The target is a STAS/SEC14 domain-containing protein from Thalassotalea euphylliae, and the sequence used here may represent only one of its domains. The binding site comprises two helical stretches and their adjoining loops, where nonpolar side chains lie among many acidic ones. All structures and outcomes described here come from computation, and none has been measured experimentally.

The target sequence is: MEQLLVFEKIRYQIDPPNNIFTVKVARNIDYKDIVVHYGNLMEDEGYYAGLNGLYDFSQLKRITGDHQILIDTAEVMNDPQVVSSPAKTAIVVFEKCGFFYEVLKMFCQAAAPSQNDFQIFDVSEKAEIERFLALPKNYYQLASNALPA

The starting design, a minibinder of 94 residues, is: MEEYFEILEELSELVDDFEENFKYLFRMYKKMIKLFIRRFSGKNEEEFEEIIESLIEEARKAISKGDPRGFKRLLRRLFKIFAYQLDDLEEEEE

Modelled complex:
Amino acid sequence: MEQLLVFEKIRYQIDPPNNIFTVKVARNIDYKDIVVHYGNLMEDEGYYAGLNGLYDFSQLKRITGDHQILIDTAEVMNDPQVVSSPAKTAIVVFEKCGFFYEVLKMFCQAAAPSQNDFQIFDVSEKAEIERFLALPKNYYQLASNALPA
Amino acid sequence: MEEYFEILEELSELVDDFEENFKYLFRMYKKMIKLFIRRFSGKNEEEFEEIIESLIEEARKAISKGDPRGFKRLLRRLFKIFAYQLDDLEEEEE
Repeated sequence: MEQLLVFEKIRYQIDPPNNIFTVKVARNIDYKDIVVHYGNLMEDEGYYAGLNGLYDFSQLKRITGDHQILIDTAEVMNDPQVVSSPAKTAIVVFEKCGFFYEVLKMFCQAAAPSQNDFQIFDVSEKAEIERFLALPKNYYQLASNALPA
Repeated sequence: MEEYFEILEELSELVDDFEENFKYLFRMYKKMIKLFIRRFSGKNEEEFEEIIESLIEEARKAISKGDPRGFKRLLRRLFKIFAYQLDDLEEEEE
């Protein structure tokens, strides 16, 4: 675990001109890795409240650990008393099925009281993702090419 | 338990005049500590209390310095403590 840093499993890039951060997730992670990633992102000097997000889980094959930790953090990070600059976050999966997809739906429900807008897309919905995040055409593919896989 | 919540509210008052980004980080920090208390109070009570007291003292120091970079590091630590304390607690039960 200590030899595999969360930065290597969950890589992100902040793109200020487009008011967004993009995240590429490895094939195998633990739910704890996502929580640690949030801490890393919050510490980044380029991060600010109101930054949109794009999480690409389309290559994820296996996730381990207790999914409740993700739900718990969602309830805090998206608490209306915490959030004053709402943002949009696209969560991209390979396919809208399976246990992880159900966990993501639970995450979105836990986040629902906030002004933040979380939506789940699959890999076939590139145009919908770009419209949702107000991104230029073909941005999603360009962002994926910019992040080491 | 209630005394920690009261202390956190007192700290909230100290940050009212701070920049919006600092206030956001503090609100996140406060809510994460409250979540940690709810999940872990009653488990490994001595270690739990030491962690909570340390988190509050570090927050007080960061507030007194008005140091947003220091506070971002503190927030990152809190997320890691939350993530790995579940593992640490499980390991202690072995």

The binder meets the target through its second and fourth helices. Every mutation is made in the binder, and each variant is compared with the parent sequence, the best design up to that point, which is initially the starting design.

Upon mutation of K31I and Y84M, the complex is predicted to form far less readily. In the parent, K31 of helix 2 lies against target V76 and V82, makes a salt bridge with target D79 and hydrogen bonds to target Q81. Y84 of helix 4 covers target M1, K32 and V36. Isoleucine cannot make the polar contacts, and methionine lacks the broad ring, but the variant cannot be placed reliably on the target and neither loss can be singled out.

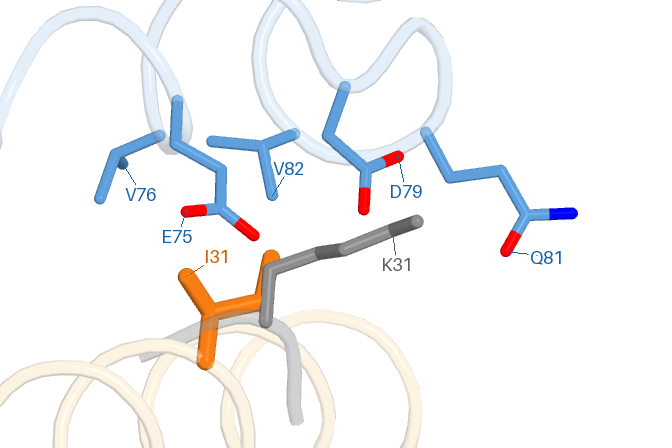
K31I is shown near target V76, D79, Q81 and V82, with the old side chain gray, the new one orange and target residues blue, as in all close-ups. Dashes in these pictures mark polar contacts in a single prediction; the text follows the consensus of the predictions, so the two can differ.

The R39L, K72A and F82L variant, modelled with the target, is seemingly a much weaker binder. Parent R39 pairs with target D72, parent K72 lies along target E43 and hydrogen bonds to the backbone of target D44, and parent F82 rests on target I69, D72 and T73. No dependable binding mode emerges. Removing two positive charges opposite an acidic surface is a plausible cause, as is shrinking the side chain at position 82.

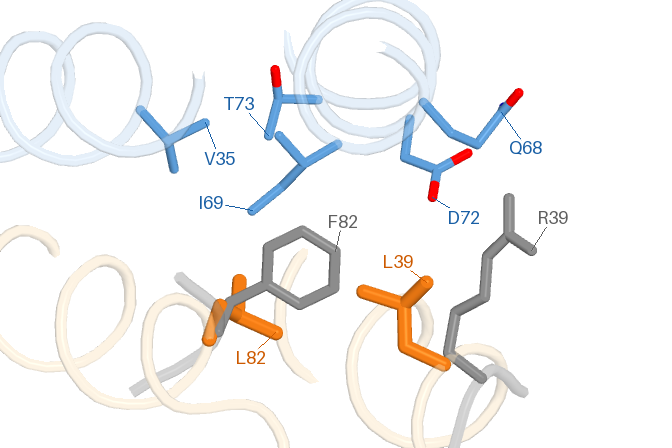
F82L and R39L, laid onto the parent's pose, are shown with target V35, I69, D72 and T73.

Here Y24F, L35Y and R69Y together sharply lower predicted binding. In the parent, Y24 contacts target A49 and V82, L35 contacts target D72 and V76, and R69 forms a salt bridge with target E45. The variant gives up a hydroxyl and that ion pair, and adds a ring that may crowd the target helix. Its position on the target is too uncertain to distinguish these effects.

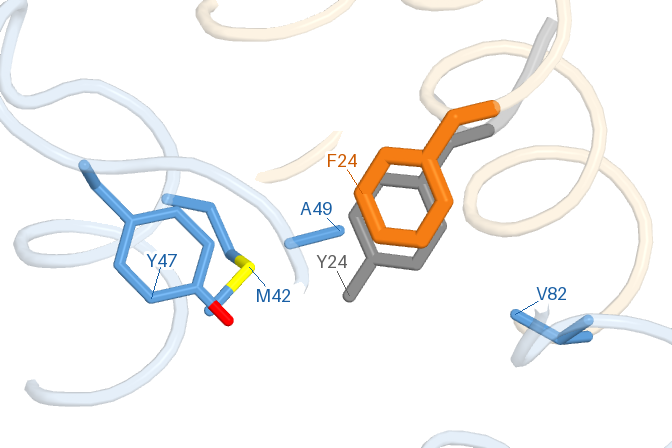
Y24F, laid onto the parent's pose, is shown with target M42, Y47, A49 and V82.

Computed binding strength for the K31V and L86E variant is far lower than for the parent sequence, and its placement is unresolved. Valine is short and uncharged, so it cannot reproduce the bonds from K31 to target D79 and Q81. L86, in helix 5, has no persistent target contact, but a glutamate there could disturb the binder's fold or be repelled by the acidic target.

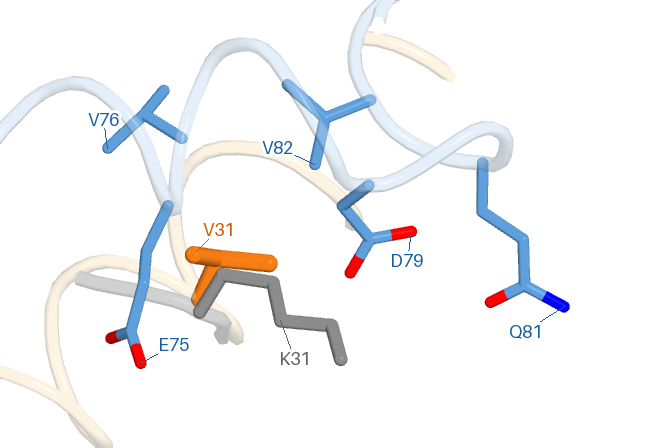
K31V is shown with target E75, V76, D79, Q81 and V82.

K72Q, F82L and Y84N, when placed in the parent sequence, shift predicted binding very unfavorably. All lie in helix 4, and no trustworthy complex results. Glutamine can still donate hydrogen bonds but offers no charge to target E43 and D44, while the other mutations remove the rings that cover target I69 and V36. Any of these losses could loosen the helix's hold.

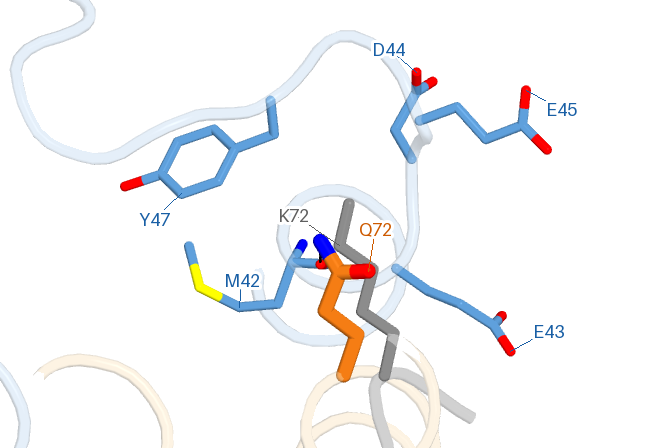
K72Q is shown with target M42, E43, D44, E45 and Y47.

Upon mutation of Y24I, R39K and L75I, the modelled complex forms far less readily. Binder K39 keeps the salt bridge with target D72, and binder I75 still touches target M42. Binder I24, however, contacts target S84 in place of A49 and V82. Nearby, binder R27 loses its hold on target V82 and binder K31 its hydrogen bond to target Q81, although R27 now leans on Q81 and binder R38 pairs with target E75. This rearrangement suggests that a short, branched residue suits position 24 poorly, but the mutation is not tested alone.

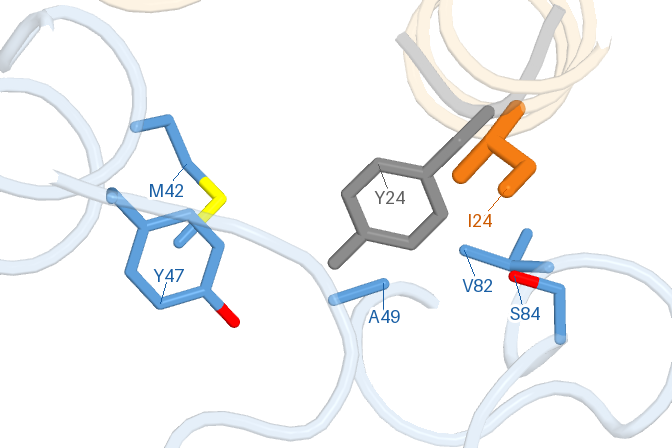
Y24I is shown with target Y47, A49, V82 and S84.

The F82M and A83V variant appears in the model to be a much weaker binder, with no well-defined position on the target. Methionine replaces the rigid ring lying on target I69 and T73 with a flexible chain. Parent A83 sits against target K32 and V35, where valine may be too bulky, and valine is also less favorable in a helix.

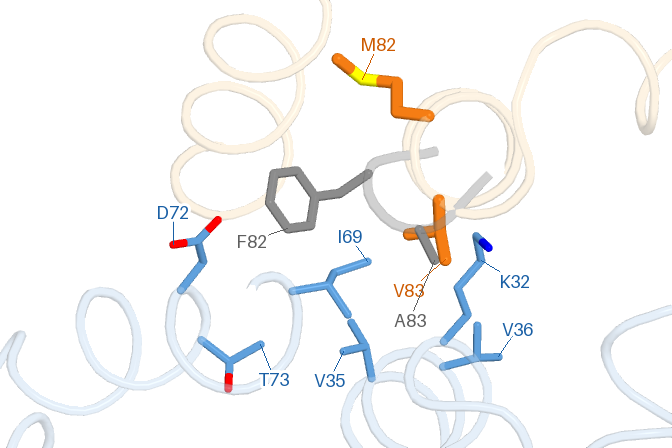
A83V and F82M are shown with target K32, V35, V36, I69, D72 and T73.

Here L25F and K72R raise predicted binding. L25 has no lasting target contact, whereas binder F25 reaches target Y47. K72 lies along target E43 and bonds to the backbone of target D44, whereas binder R72 hydrogen bonds to the backbone of target M42, D44 and Y47. The guanidinium group can address several carbonyls at once, which probably suits this turn from helix into loop. Elsewhere, binder R27 exchanges target V82 for Q81 and a salt bridge with D79, and binder M28 exchanges target M77 for Y38. The credit cannot be divided, and both mutations are carried forward in the new parent sequence.

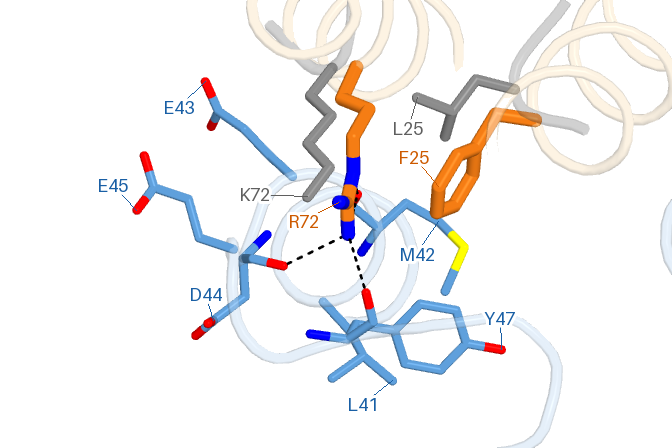
K72R and L25F are shown with target M42, E43, D44 and Y47.

Expected binding strength for the L35W, K80Q and Y84D variant is far below that of the new parent. There, L35 abuts target D72, K80 only grazes target Q3, and Y84 lies on target K32 and V36. The variant finds no reliable placement. Tryptophan may be too large for position 35, and the other mutations remove a ring and make the binder more negative opposite an acidic partner.

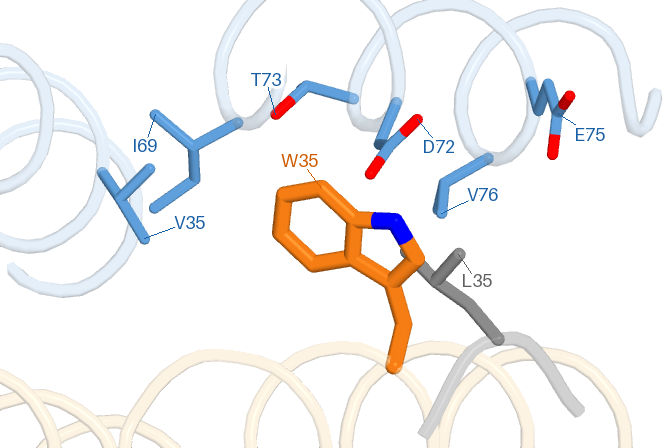
L35W is shown with target I69, D72, T73 and V76.

N21V, M28F and M32I, when introduced into helix 2 of the parent, shift computed binding strongly for the worse and leave the docking uncertain. Parent N21 touches target Y48 and hydrogen bonds to the backbone of target A49, a bond that a valine side chain cannot make. Parent M28 fits among target Y38, M42 and V76, and parent M32 also meets V76. A rigid ring and a branched chain may fit these spaces less well.

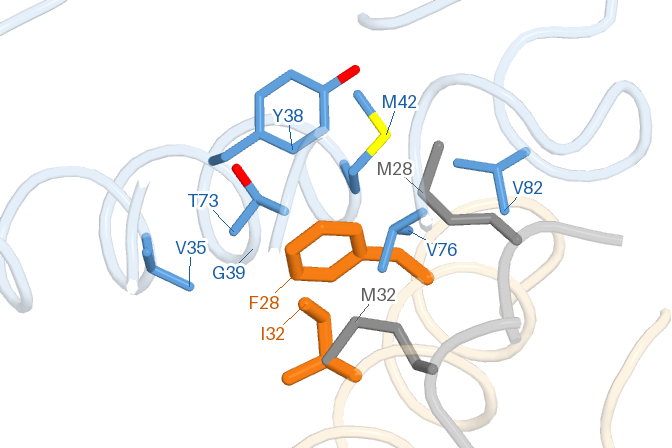
M28F and M32I are shown with target Y38, M42, T73 and V76.

Upon mutation of R39D, R72Y and K80V, the complex is expected to form far less readily, and no credible arrangement is found. Aspartate at binder position 39 would set like charges together at target D72. Tyrosine is unlikely to replace the bonds from binder R72 to the backbone of target M42, D44 and Y47. K80 contributes little direct contact, but its replacement removes yet another positive charge.

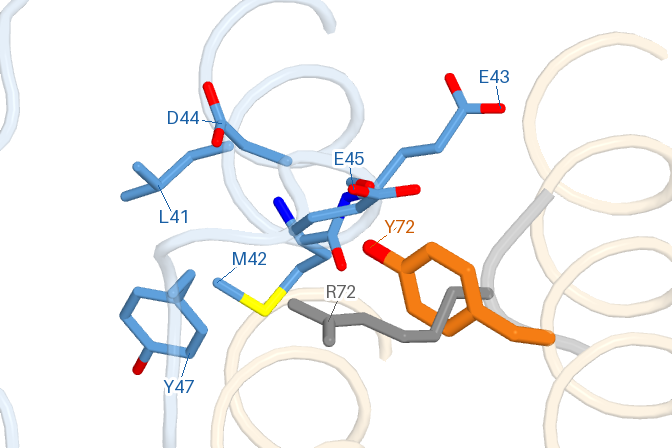
R72Y, laid onto the parent's pose, is shown with target M42, E43, D44 and Y47.

The F25M and F79I variant, modelled with the target, seems to bind much more weakly. Parent F25 meets target Y47, and parent F79 lies over target Y38 and G39. Glycine leaves an open patch on a helix that a flat ring can cover, probably better than isoleucine can. With both rings gone and the complex poorly defined, their separate roles remain unknown.

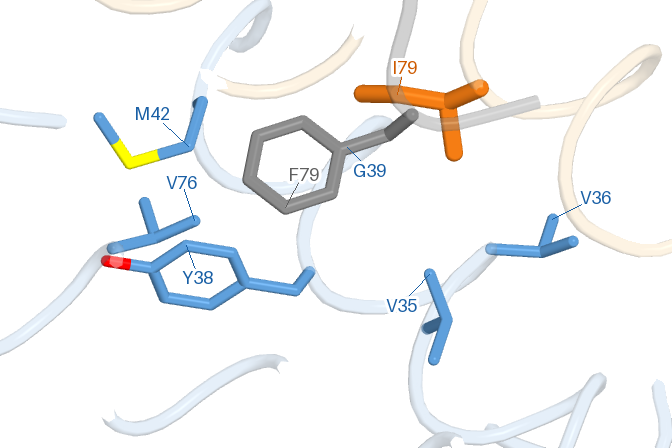
F79I is shown with target V35, Y38, G39 and M42.

Here F25T and R38Y greatly lower predicted binding, again without a settled binding mode. Threonine is probably too short to reach target Y47 as F25 does, and tyrosine cannot keep the salt bridge from binder R38 to target E75. Both replacements of F25 thus accompany large losses, though each comes with a second mutation.

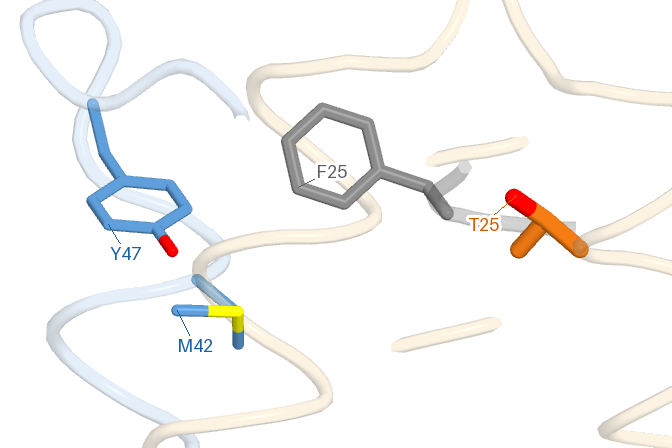
F25T, laid onto the parent's pose, is shown with target M42 and Y47.

Predicted binding strength for the N21Q, M28V and F82Y variant is higher than for the parent sequence. Binder Q21 preserves the contact with target Y48 and the bond to the backbone of target A49, and its longer chain also rests against A49. Binder V28 keeps target V76 but releases Y38 and M42. Binder Y82 retains a ring on target I69 and trades target D72 and T73 for V35. Meanwhile, binder F79 gains target M42, and binder R39 adds a salt bridge with target D66. The smaller residue at position 28 may let the helices settle more closely, but no mutation is isolated. All three are carried forward.

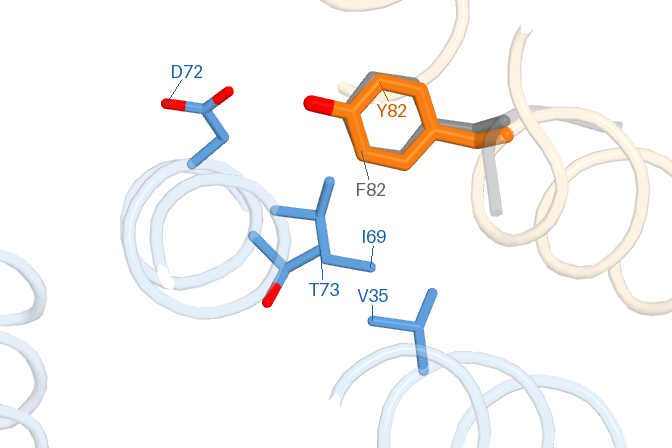
F82Y is shown with target V35, I69, D72 and T73.

K31I and L35I, when placed in this parent, leave predicted binding about where it was. K31, which now touches target V76 and bonds to the backbone of target N78, gives way to an isoleucine lying against target E75, V76 and D79. Binder I35 keeps target D72 but loses T73. Binder Y82 gains a hydrogen bond to the backbone of target I69, and binder Y84 gains contact with target V36, so gains and losses may cancel. Lysine 31 is therefore dispensable in this context, and the earlier loss with K31I may reflect Y84M or the different parent. Neither mutation is retained.

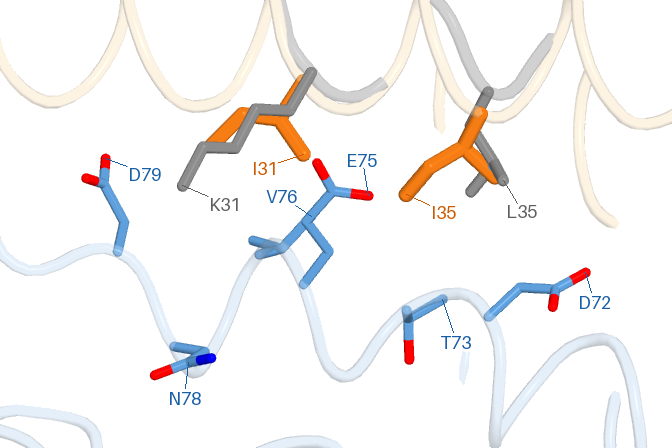
K31I and L35I are shown with target D72, T73, E75, V76, N78 and D79.

The best design overall carries N21Q, L25F, M28V, K72R and F82Y. It is predicted to bind far better than the starting design, with a confidently modelled interface.

Its sequence is: MEEYFEILEELSELVDDFEEQFKYFFRVYKKMIKLFIRRFSGKNEEEFEEIIESLIEEARKAISKGDPRGFRRLLRRLFKIYAYQLDDLEEEEE

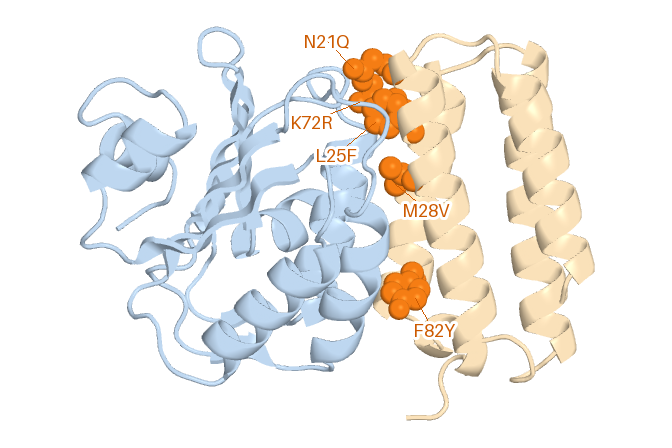
The whole final complex is shown with the target pale blue, the binder pale orange and the side chains that differ from the start as orange spheres.

Taken together, the predictions favor a nonpolar, largely aromatic center with positive charges around it, although every inference rests on combined mutations. Binder F79 covers target V35, Y38, G39 and M42, binder F25 meets target M42 and Y47, and binder Y82 meets target V35 and I69, while binder Y24 and Y84 lie on target A49 and K32, respectively. Compact or flexible nonpolar residues at binder positions 28, 32, 35, 75 and 83 complete this surface, and position 31 accepts lysine or, in the best design, isoleucine alongside L35I.

At the margins, the favored binder has Q21 and R72 donating hydrogen bonds to the target backbone between M42 and A49. Its arginines 27, 38, 39, 69 and 76 pair with target D79, E75, D66 and D72, E45, and E43, respectively. The predictions argue against replacing the interface rings with nonaromatic residues, adding bulk at binder positions 28, 35 or 83, and neutralizing or reversing the arginines that face the target's acidic side chains.